# Swapping side chains on a minibinder against a clan AA aspartic protease

The target was a clan AA aspartic protease from Acidobacteriota, possibly just one domain of the protein. The site was a surface made mostly of strands, with an adjoining loop.

Target sequence: MPETLTFEIVYGYGDSEEGIAIPVTLASANGFYRASAKVDPGAEVCLFSNESGVQLGLDIERGIPRALGTIGGTTIESFGHEVTLQTLGITMTSVVYFAKYPGITRNLLGRLGWLRNLQIGIRDYDGKLFVAEYTEREQ

The starting design, an 88-residue minibinder: NKKGKKHKFNLKQKKGEEYDKMLVRFMQIIATLKKNAETEEEKEGIKKIEELFNKGLNKILREEEITKEDIEKIQDTMYKYFDIEEEN

The two are predicted to dock like this:
């Protein structure tokens, strides 16, 4: 039998030069932050703007420090905070990293804190993202 | 009786708490319940709760008011599927 994956959610993303973007909500004790974020399997973590962390009421620099390399060879200083993350109706507790400085224009949904809790399929020719939760896999 | 863990949460409206703030608090509760769901009944409950919660989030995105009924549907579903003891 061929390998198969089963999905419960299908989301139509547009034919955009800016990549595969989906709606995301973050929550802390102090509020919501709602935005578009890019699905990025190449990102080690979820990275969100400084401004989003401020809106959530986080003391950003009290989080877990992490320097993130970019493709261009620069680094982004960031701080990890445990937040509630919701994408496409799926709710999870996640450590999300927030940039130290303003100016990041793209929010990223990466491997740790997002993708590793899911199974995804991408059918890019017609802009379909397939999603299911993955909490356990039997050997 | 539902199988699984007993949970301690305050699902009631706090004094002066607006309904949209209750949803913020509920999002975190949902994440905890989901993390600890073990039985098939509990997992089904999570799906129903997430559906109701997503409707609430969509109302916020459309700048619609969160109503008492929106909150009560989520509360009732949580009590139906999970063993929740009120925090005092």
């Amino acid at each position: 039998m061929p390998e198969t994956l089963t999905f419960e959610i299908v989301y139509g993303y547009g034919d955009s030069e800016e990549g595969i973007a989906i709606p995301v909500t973050l929550a802390s004790a102090n509020g919501f932050y709602r935005a578009s974020a890019k699905v990025d399997p190449g990102a080690e973590v979820c990275l969100f703007s400084n401004e989003s962390g401020v809106q959530l009421g986080l003391d950003i620099e009290r989080g877990i420090p992490r320097a993130l390399g970019t493709i261009g060879g620069t680094t982004i200083e960031s701080f990890g905070h445990e937040v509630t993350l919701q994408t496409l109706g799926i709710t999870m507790t996640s450590v999300v990293y927030f940039a130290k400085y303003p100016g990041i224009t793209r929010n990223l949904l990466g491997r740790l804190g997002w993708l590793r809790n899911l199974q995804i399929g991408i059918r890019d020719y017609d802009g379909k993202l397939f999603v299911a939760e993955y909490t356990e896999r039997e050997q | 009786n539902k199988k699984g863990k007993k949970h301690k949460f305050n699902l009631k409206q706090k004094k002066g708490e607006e309904y949209d703030k209750m949803l913020v608090r509920f999002m975190q509760i949902i994440a905890t319940l989901k993390k600890n769901a073990e039985t098939e009944e509990e997992k089904e409950g999570i799906k129903k709760i997430e559906e109701l919660f997503n409707k609430g989030l969509n109302k916020i995105l459309r700048e619609e008011e969160i109503t008492k009924e929106d909150i009560e549907k989520i509360q009732d579903t949580m009590y139906k599927y999970f063993d929740i003891e009120e925090e005092n």

All structures and binding effects described here were computed, so they are informed guesses rather than measurements.

The binder met the site with two helices, the first carrying Val24, Met27, Gln28, Ile30 and Lys34, the second Glu50, Asn54, Leu57, Ile60 and Leu61. Each mutant was built from and compared with the current lead, initially the starting design. Every swap below is in the binder.

## Leu57 to Tyr

The predicted verdict on Leu57 to Tyr was that it destabilized binding. Leucine, on the second helix, had rested against the target's Thr25, whereas the mutant could not be placed reliably. A long, rigid phenol may have been a poor fit there.

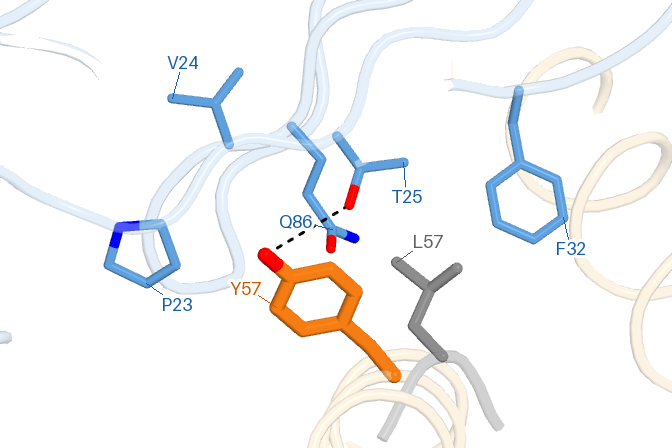
Leu57 to Tyr near the target's Pro23, Thr25 and Phe32, with the old side chain in gray, the new one in orange and target residues in blue. Each close-up shows one of several predicted models, with close polar atoms joined by dashes; the description keeps to bonds found in a majority of the models.

## Ala31 to Gly

With Ala31 swapped to Gly, the binder was predicted to underperform the current lead. This first-helix alanine only grazed the target's Thr84, Thr91, Met92 and Thr93, yet without its methyl group the binding mode became uncertain. Glycine tends to loosen helices, which may have contributed.

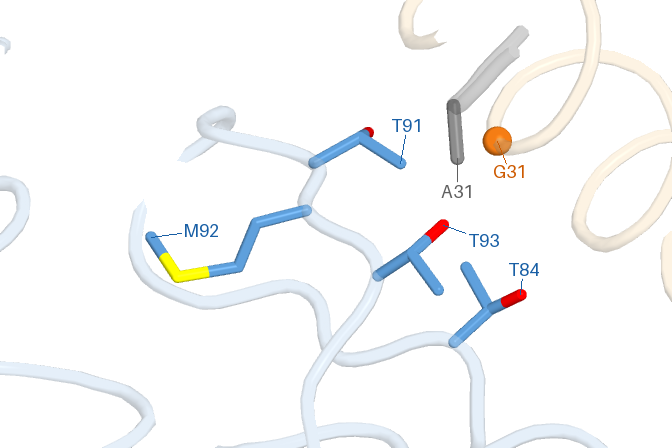
Ala31 to Gly beside the target's Thr84, Thr91, Met92 and Thr93.

## Asp20 to Phe

Asp20 to Phe left a weaker predicted binder. The aspartate, on the first helix, had no lasting contact with the target, and the mutant had no dependable placement, so the contacts offered no explanation.

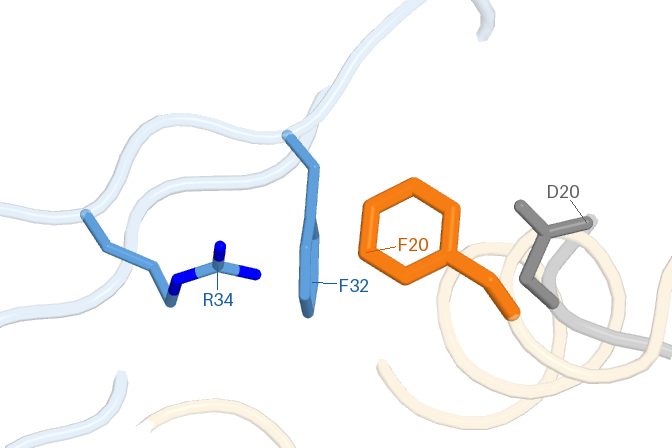
Asp20 to Phe with the target's Phe32 and Arg34.

## Gln28 to Asp

The model suggested that Gln28 to Asp lowered affinity. Glutamine had lain against the target's Ser28, while the mutant found no convincing position. Aspartate is shorter and charged, and may have been costly to shield from water here.

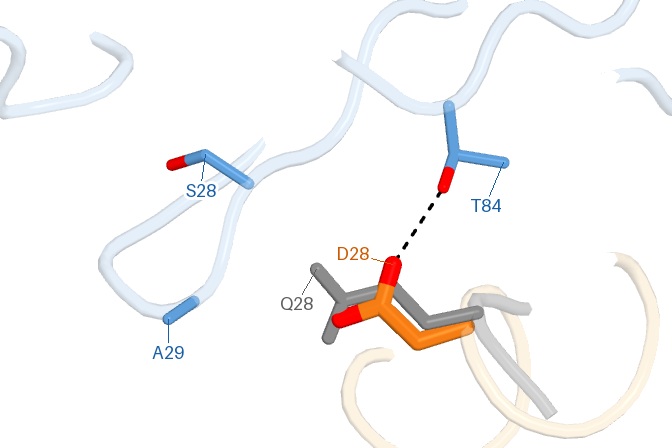
Gln28 to Asp near the target's Ser28, Ala29 and Thr84.

## Glu50 to Tyr

With the current lead as baseline, Glu50 to Tyr reduced predicted affinity. From the second helix, glutamate had hydrogen-bonded to both the backbone and side chain of the target's Thr91, despite lying near the similarly charged Glu133. The mutant's placement was uncertain, suggesting that those bonds were worth more than relief from the repulsion.

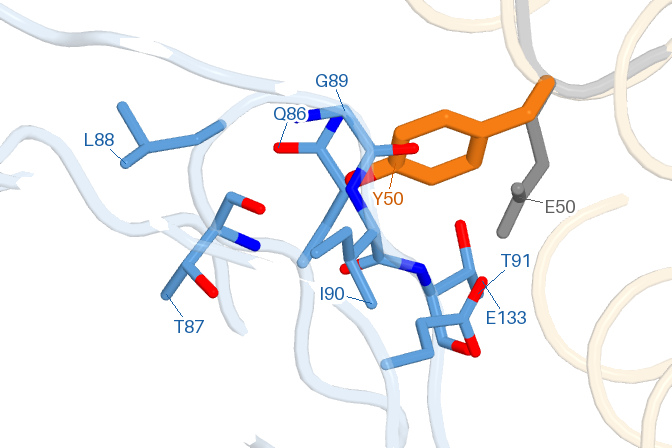
Glu50 to Tyr, overlaid on the earlier design's pose, near the target's Thr91 and Glu133.

## Gln28 to Tyr

Gln28 to Tyr was computed to destabilize binding. Glutamine's contact with the target's Ser28 gave way to an ill-defined complex, perhaps because the ring was too bulky for that spot.

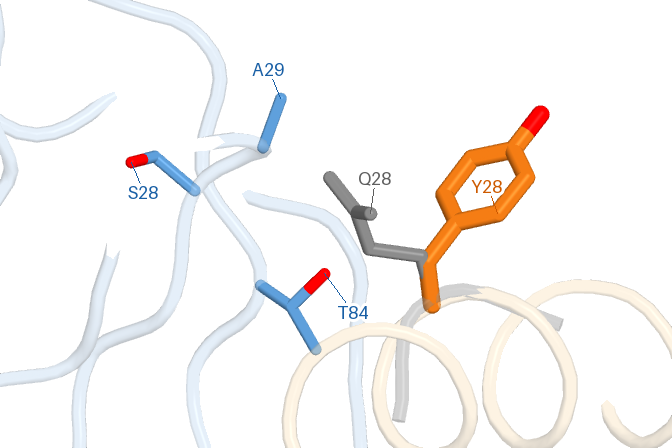
Gln28 to Tyr beside the target's Ser28, Ala29 and Thr84.

## Met27 to Tyr and Ile60 to Glu

Combining Met27 to Tyr with Ile60 to Glu gave a binder expected to trail the current lead. Methionine had spread across the target's Thr25, Ala27 and Thr84 to Gln86. Isoleucine had touched the target's Phe32 and hydrogen-bonded through its backbone to Arg34. No trustworthy complex emerged, and this mutant could not separate the two swaps.

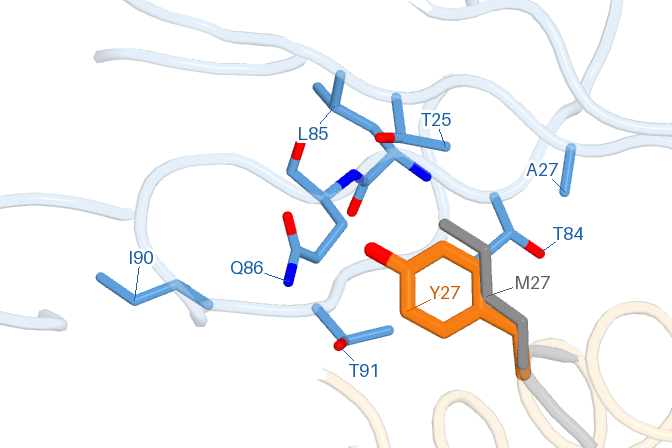
Met27 to Tyr, overlaid on the earlier design's pose, among the target's Thr25, Ala27, Thr84 and Gln86.

## Met27 to Tyr alone

By itself, Met27 to Tyr made the binder weaker in the prediction, again with no reliable placement. This swap was therefore enough to do harm. Methionine can bend to follow a strand surface, which a stiff ring presumably could not.

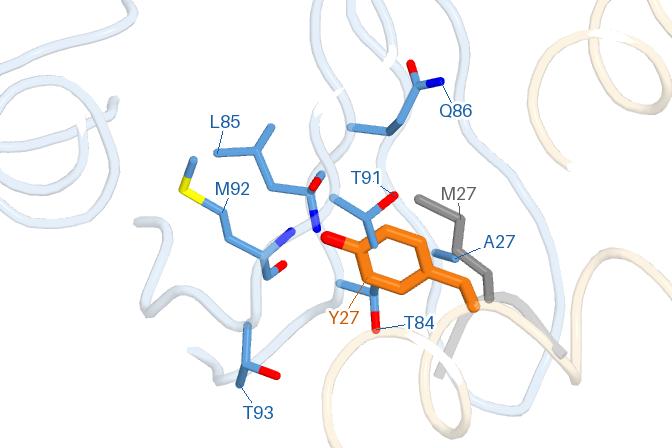
Met27 to Tyr, overlaid on the earlier design's pose, near the target's Ala27, Thr84, Gln86 and Thr91.

## Leu61 to Gln

The model suggested that Leu61 to Gln left affinity far higher than before. Leucine, on the second helix, had pressed against the target's Arg34; glutamine only brushed it and Pro23. Elsewhere, the binder's Met27 gained contact with the target's Leu26. A polar amide plausibly suited the charged arginine better, although such light contacts hardly explained so large a gain. This mutant became the current lead.

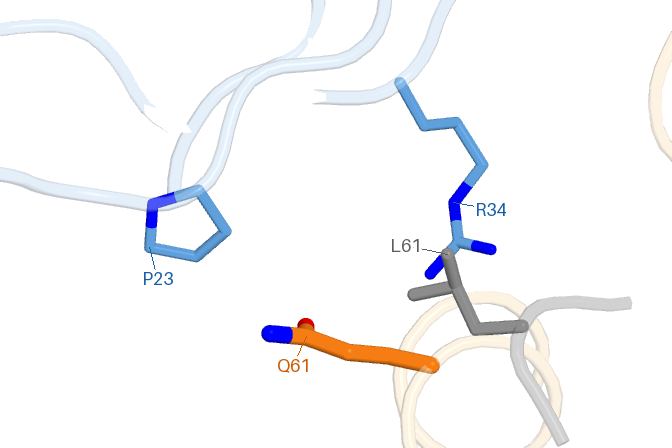
Leu61 to Gln beside the target's Pro23 and Arg34.

## Asn54 to Arg

Against the new baseline, Asn54 to Arg sharply lowered predicted affinity. Asparagine had nestled against the target's loop residue Gly89, hydrogen-bonding to its backbone and to Gln86. The mutant had no settled position, probably because arginine was too long for this close-range arrangement.

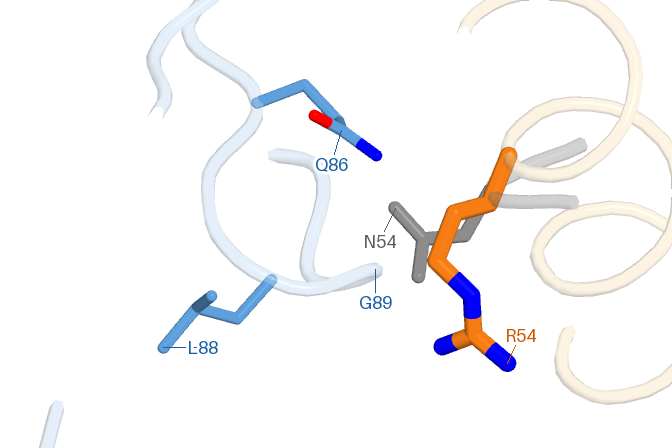
Asn54 to Arg near the target's Gln86, Leu88 and Gly89.

## Met27 to Tyr alongside Gln61

In the lead carrying Gln61, Met27 to Tyr was predicted to be strongly destabilizing for binding. Methionine now covered the target's Thr25 to Ala27 and Thr84 to Gln86, and tyrosine once more left the complex undefined. The improved background had not made the ring acceptable.

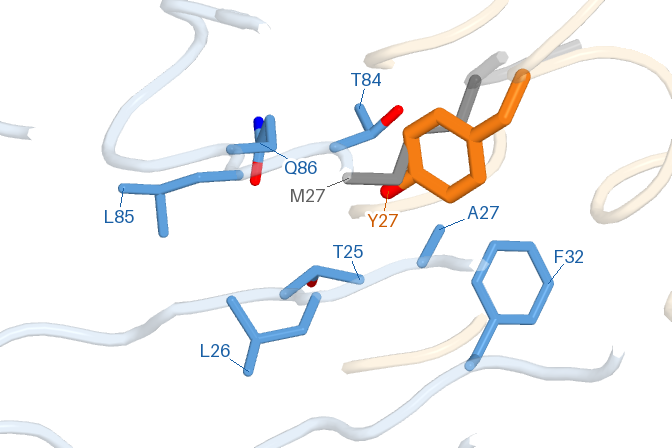
Met27 to Tyr among the target's Thr25, Leu26, Ala27, Thr84 and Gln86.

## Met27 to Trp

With Met27 swapped to Trp, the binder was computed to fall far behind the current lead. Methionine's broad contact was replaced by no credible arrangement. As with tyrosine, the likely lesson was that shape and flexibility mattered more here than added aromatic surface.

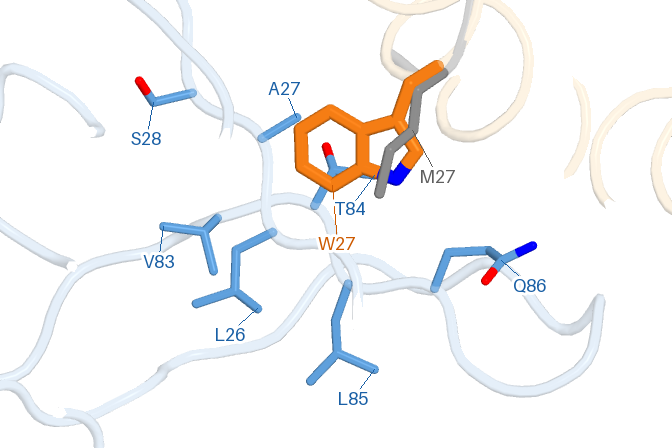
Met27 to Trp, overlaid on the earlier design's pose, near the target's Leu26, Ala27, Thr84 and Gln86.

## Gln28 to Tyr and Asn54 to Gln

Together, Gln28 to Tyr and Asn54 to Gln left a weaker predicted binder. Gln28 had touched the target's Ser28 and hydrogen-bonded to its backbone, whereas tyrosine merely skimmed Thr84. Gln54 kept the hydrogen bonds to the target's Gln86 and Gly89 but lost the snug fit against that glycine. The binder's Val24 also reached the target's Gly31, while Met27 lost touch with the target's Leu26. Tyr28 had already fared poorly alone, so the cost of Gln54 remained unclear.

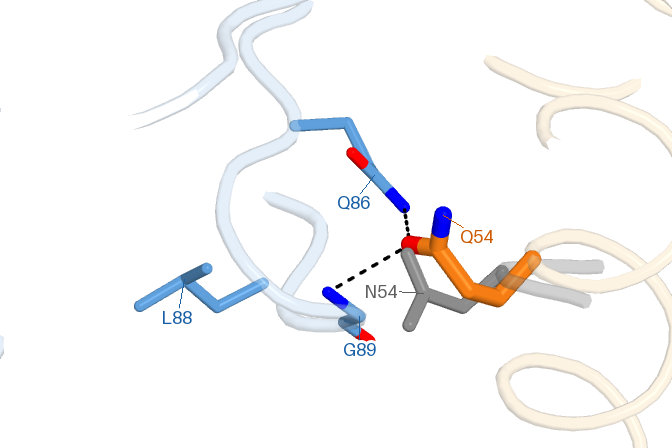
Asn54 to Gln beside the target's Gln86, Leu88 and Gly89.

## Gln28 to Asn and Lys34 to Val

The model put affinity far lower after Gln28 to Asn and Lys34 to Val, and could not place the mutant with confidence. Besides the glutamine that bonded to the target's Ser28, it lacked the lysine that had hydrogen-bonded to the target's Thr91 backbone and formed a salt bridge with Glu133. Valine's side chain can do neither, a plausible cause, though neither swap was tested alone.

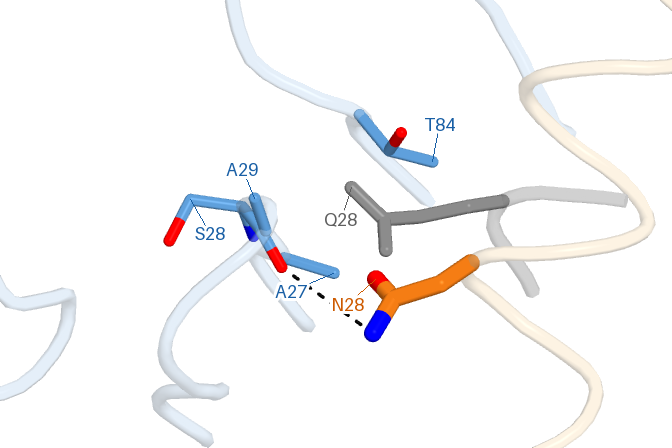
Gln28 to Asn near the target's Ala27, Ser28 and Thr84.

## Val24 to Ala and Gln28 to Val

Relative to the current lead, Val24 to Ala with Gln28 to Val raised predicted affinity. Alanine kept position 24's contact with the target's Phe32. Val28 gave up the hydrogen bond to the target's Ser28 but sat against both Ser28 and Ala27, and the binder's Leu57 gained contact with the target's Thr25. Smaller nonpolar side chains may have let the first helix settle more comfortably, though the credit belonged to the pair. Both swaps were carried forward.

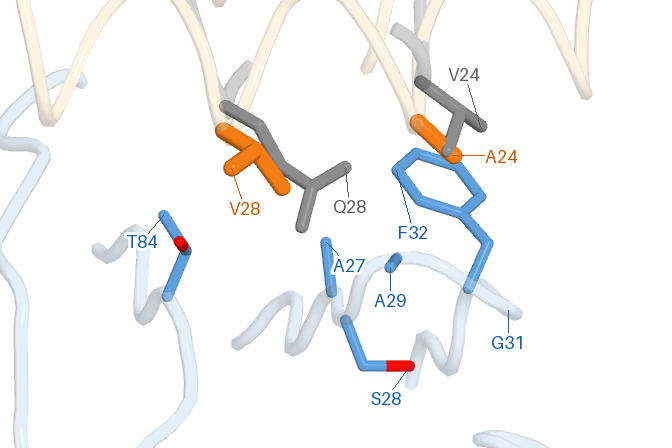
Gln28 to Val and Val24 to Ala with the target's Ala27, Ser28 and Phe32.

## Lys34 to Arg

The computed verdict on Lys34 to Arg was a large destabilization of binding. Although the positive charge remained, the mutant had no dependable placement. Lysine's compact amino group had reached both the target's Thr91 backbone and Glu133, a geometry that arginine's broad, flat tip may not have matched.

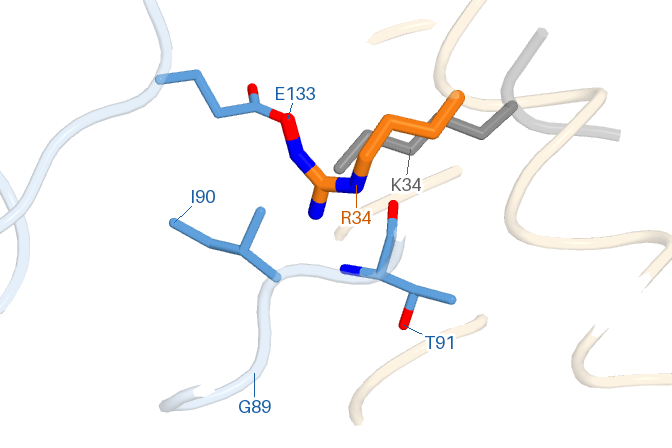
Lys34 to Arg near the target's Thr91 and Glu133.

## Ala24 to Trp

With Ala24 swapped to Trp, the binder was predicted to underperform the current lead. Tryptophan extended alanine's contact with the target's Phe32 to include Thr25 and Arg34. However, the binder's Val28 lost the target's Ser28, and Leu57 lost the target's Thr25 and Phe32. The large ring apparently made its contacts at its neighbors' expense.

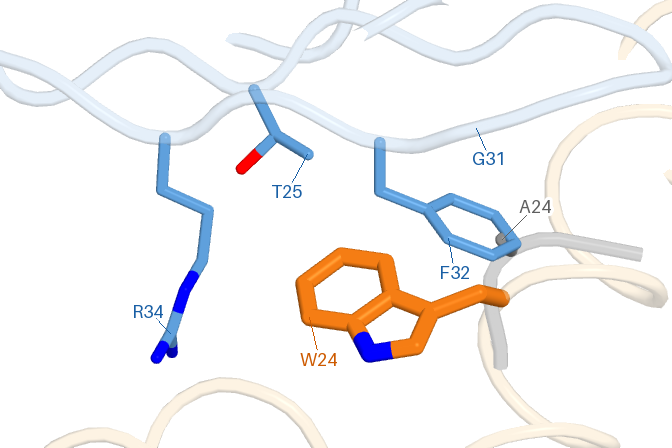
Ala24 to Trp among the target's Thr25, Phe32 and Arg34.

## Phe53 to Leu

Phe53 to Leu left a stronger predicted binder. Neither side chain did much directly: phenylalanine grazed the target's Gln86, and leucine grazed Thr91. Elsewhere, the binder's Asn58 and the backbone of Leu57 gained hydrogen bonds to the target's Arg34, while Asp20 met the target's Phe32 and Leu57 left it. Trimming this second-helix residue may have let the helices reseat. The mutant became the current lead.

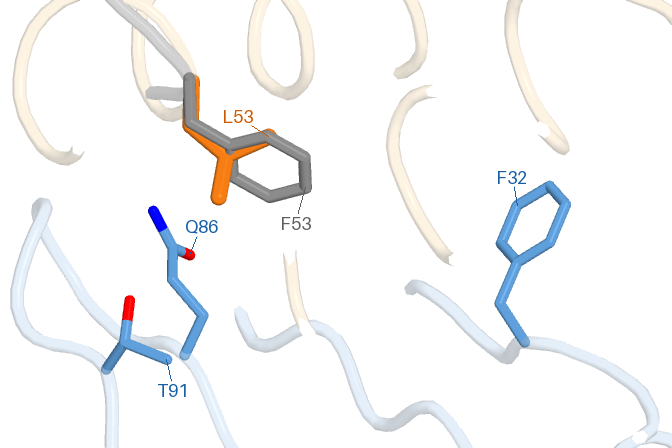
Phe53 to Leu with the target's Phe32, Gln86 and Thr91.

## Asn10 to Pro and Ile60 to Leu

The model suggested that Asn10 to Pro with Ile60 to Leu left affinity about where it was. Position 10, in a loop, stayed clear of steady target contact. Isoleucine had lightly touched the target's Phe32, whereas leucine leaned on Arg34, and the binder's Asn58 lost its hydrogen bond to that arginine. The gain and loss may have canceled. Neither swap was kept.

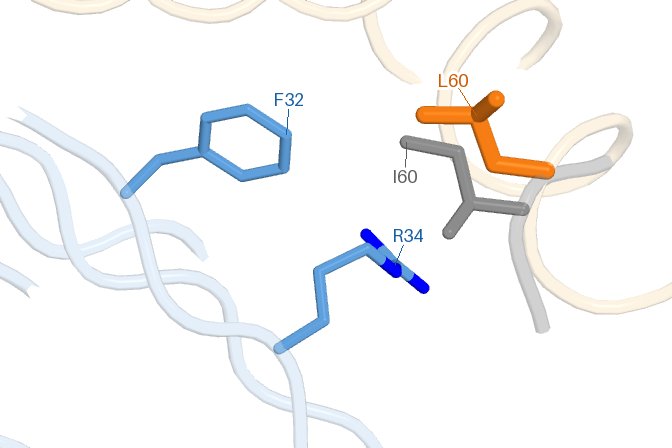
Ile60 to Leu beside the target's Phe32 and Arg34.

## The final design

The best design overall combined Val24 to Ala, Gln28 to Val, Phe53 to Leu and Leu61 to Gln. It was predicted to bind far better than the start, with a confidently modelled interface.

Final sequence: NKKGKKHKFNLKQKKGEEYDKMLARFMVIIATLKKNAETEEEKEGIKKIEELLNKGLNKIQREEEITKEDIEKIQDTMYKYFDIEEEN

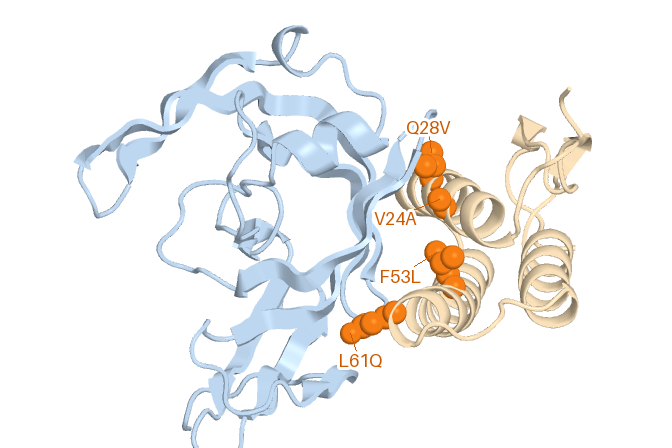
The final complex, with the target in pale blue, the binder in pale orange and side chains that differ from the start as orange spheres.

## What this target wants from a binder

The predictions favored a flexible methionine at binder position 27, lying across the target's Thr25 to Ala27 and Thr84 to Gln86. Around it they favored modest nonpolar side chains: Ala24 against the target's Phe32 and Val28 against the target's Ala27, introduced as a pair, along with Ala31, Leu53 and Leu57. The binder's Ile30, never varied, rested on the target's Thr91.

Polar contacts appeared to need precise geometry. The predictions favored keeping Lys34 for the target's Thr91 backbone and Glu133, Glu50 for the same threonine's backbone, and Asn54 for the target's Gln86 and Gly89. Near the target's Arg34 they favored glutamine over leucine at position 61; in the final model, the binder's Gln61, Asn58 and Leu57 backbone all hydrogen-bonded to that arginine. The binder's Lys47, also unvaried, formed a salt bridge with the target's Glu8.

Above all, the predictions argued against added aromatic bulk, which fared worse at binder positions 20, 24, 27, 28, 50 and 57. They also disfavored aspartate at 28, glycine at 31, and arginine at 34 or 54.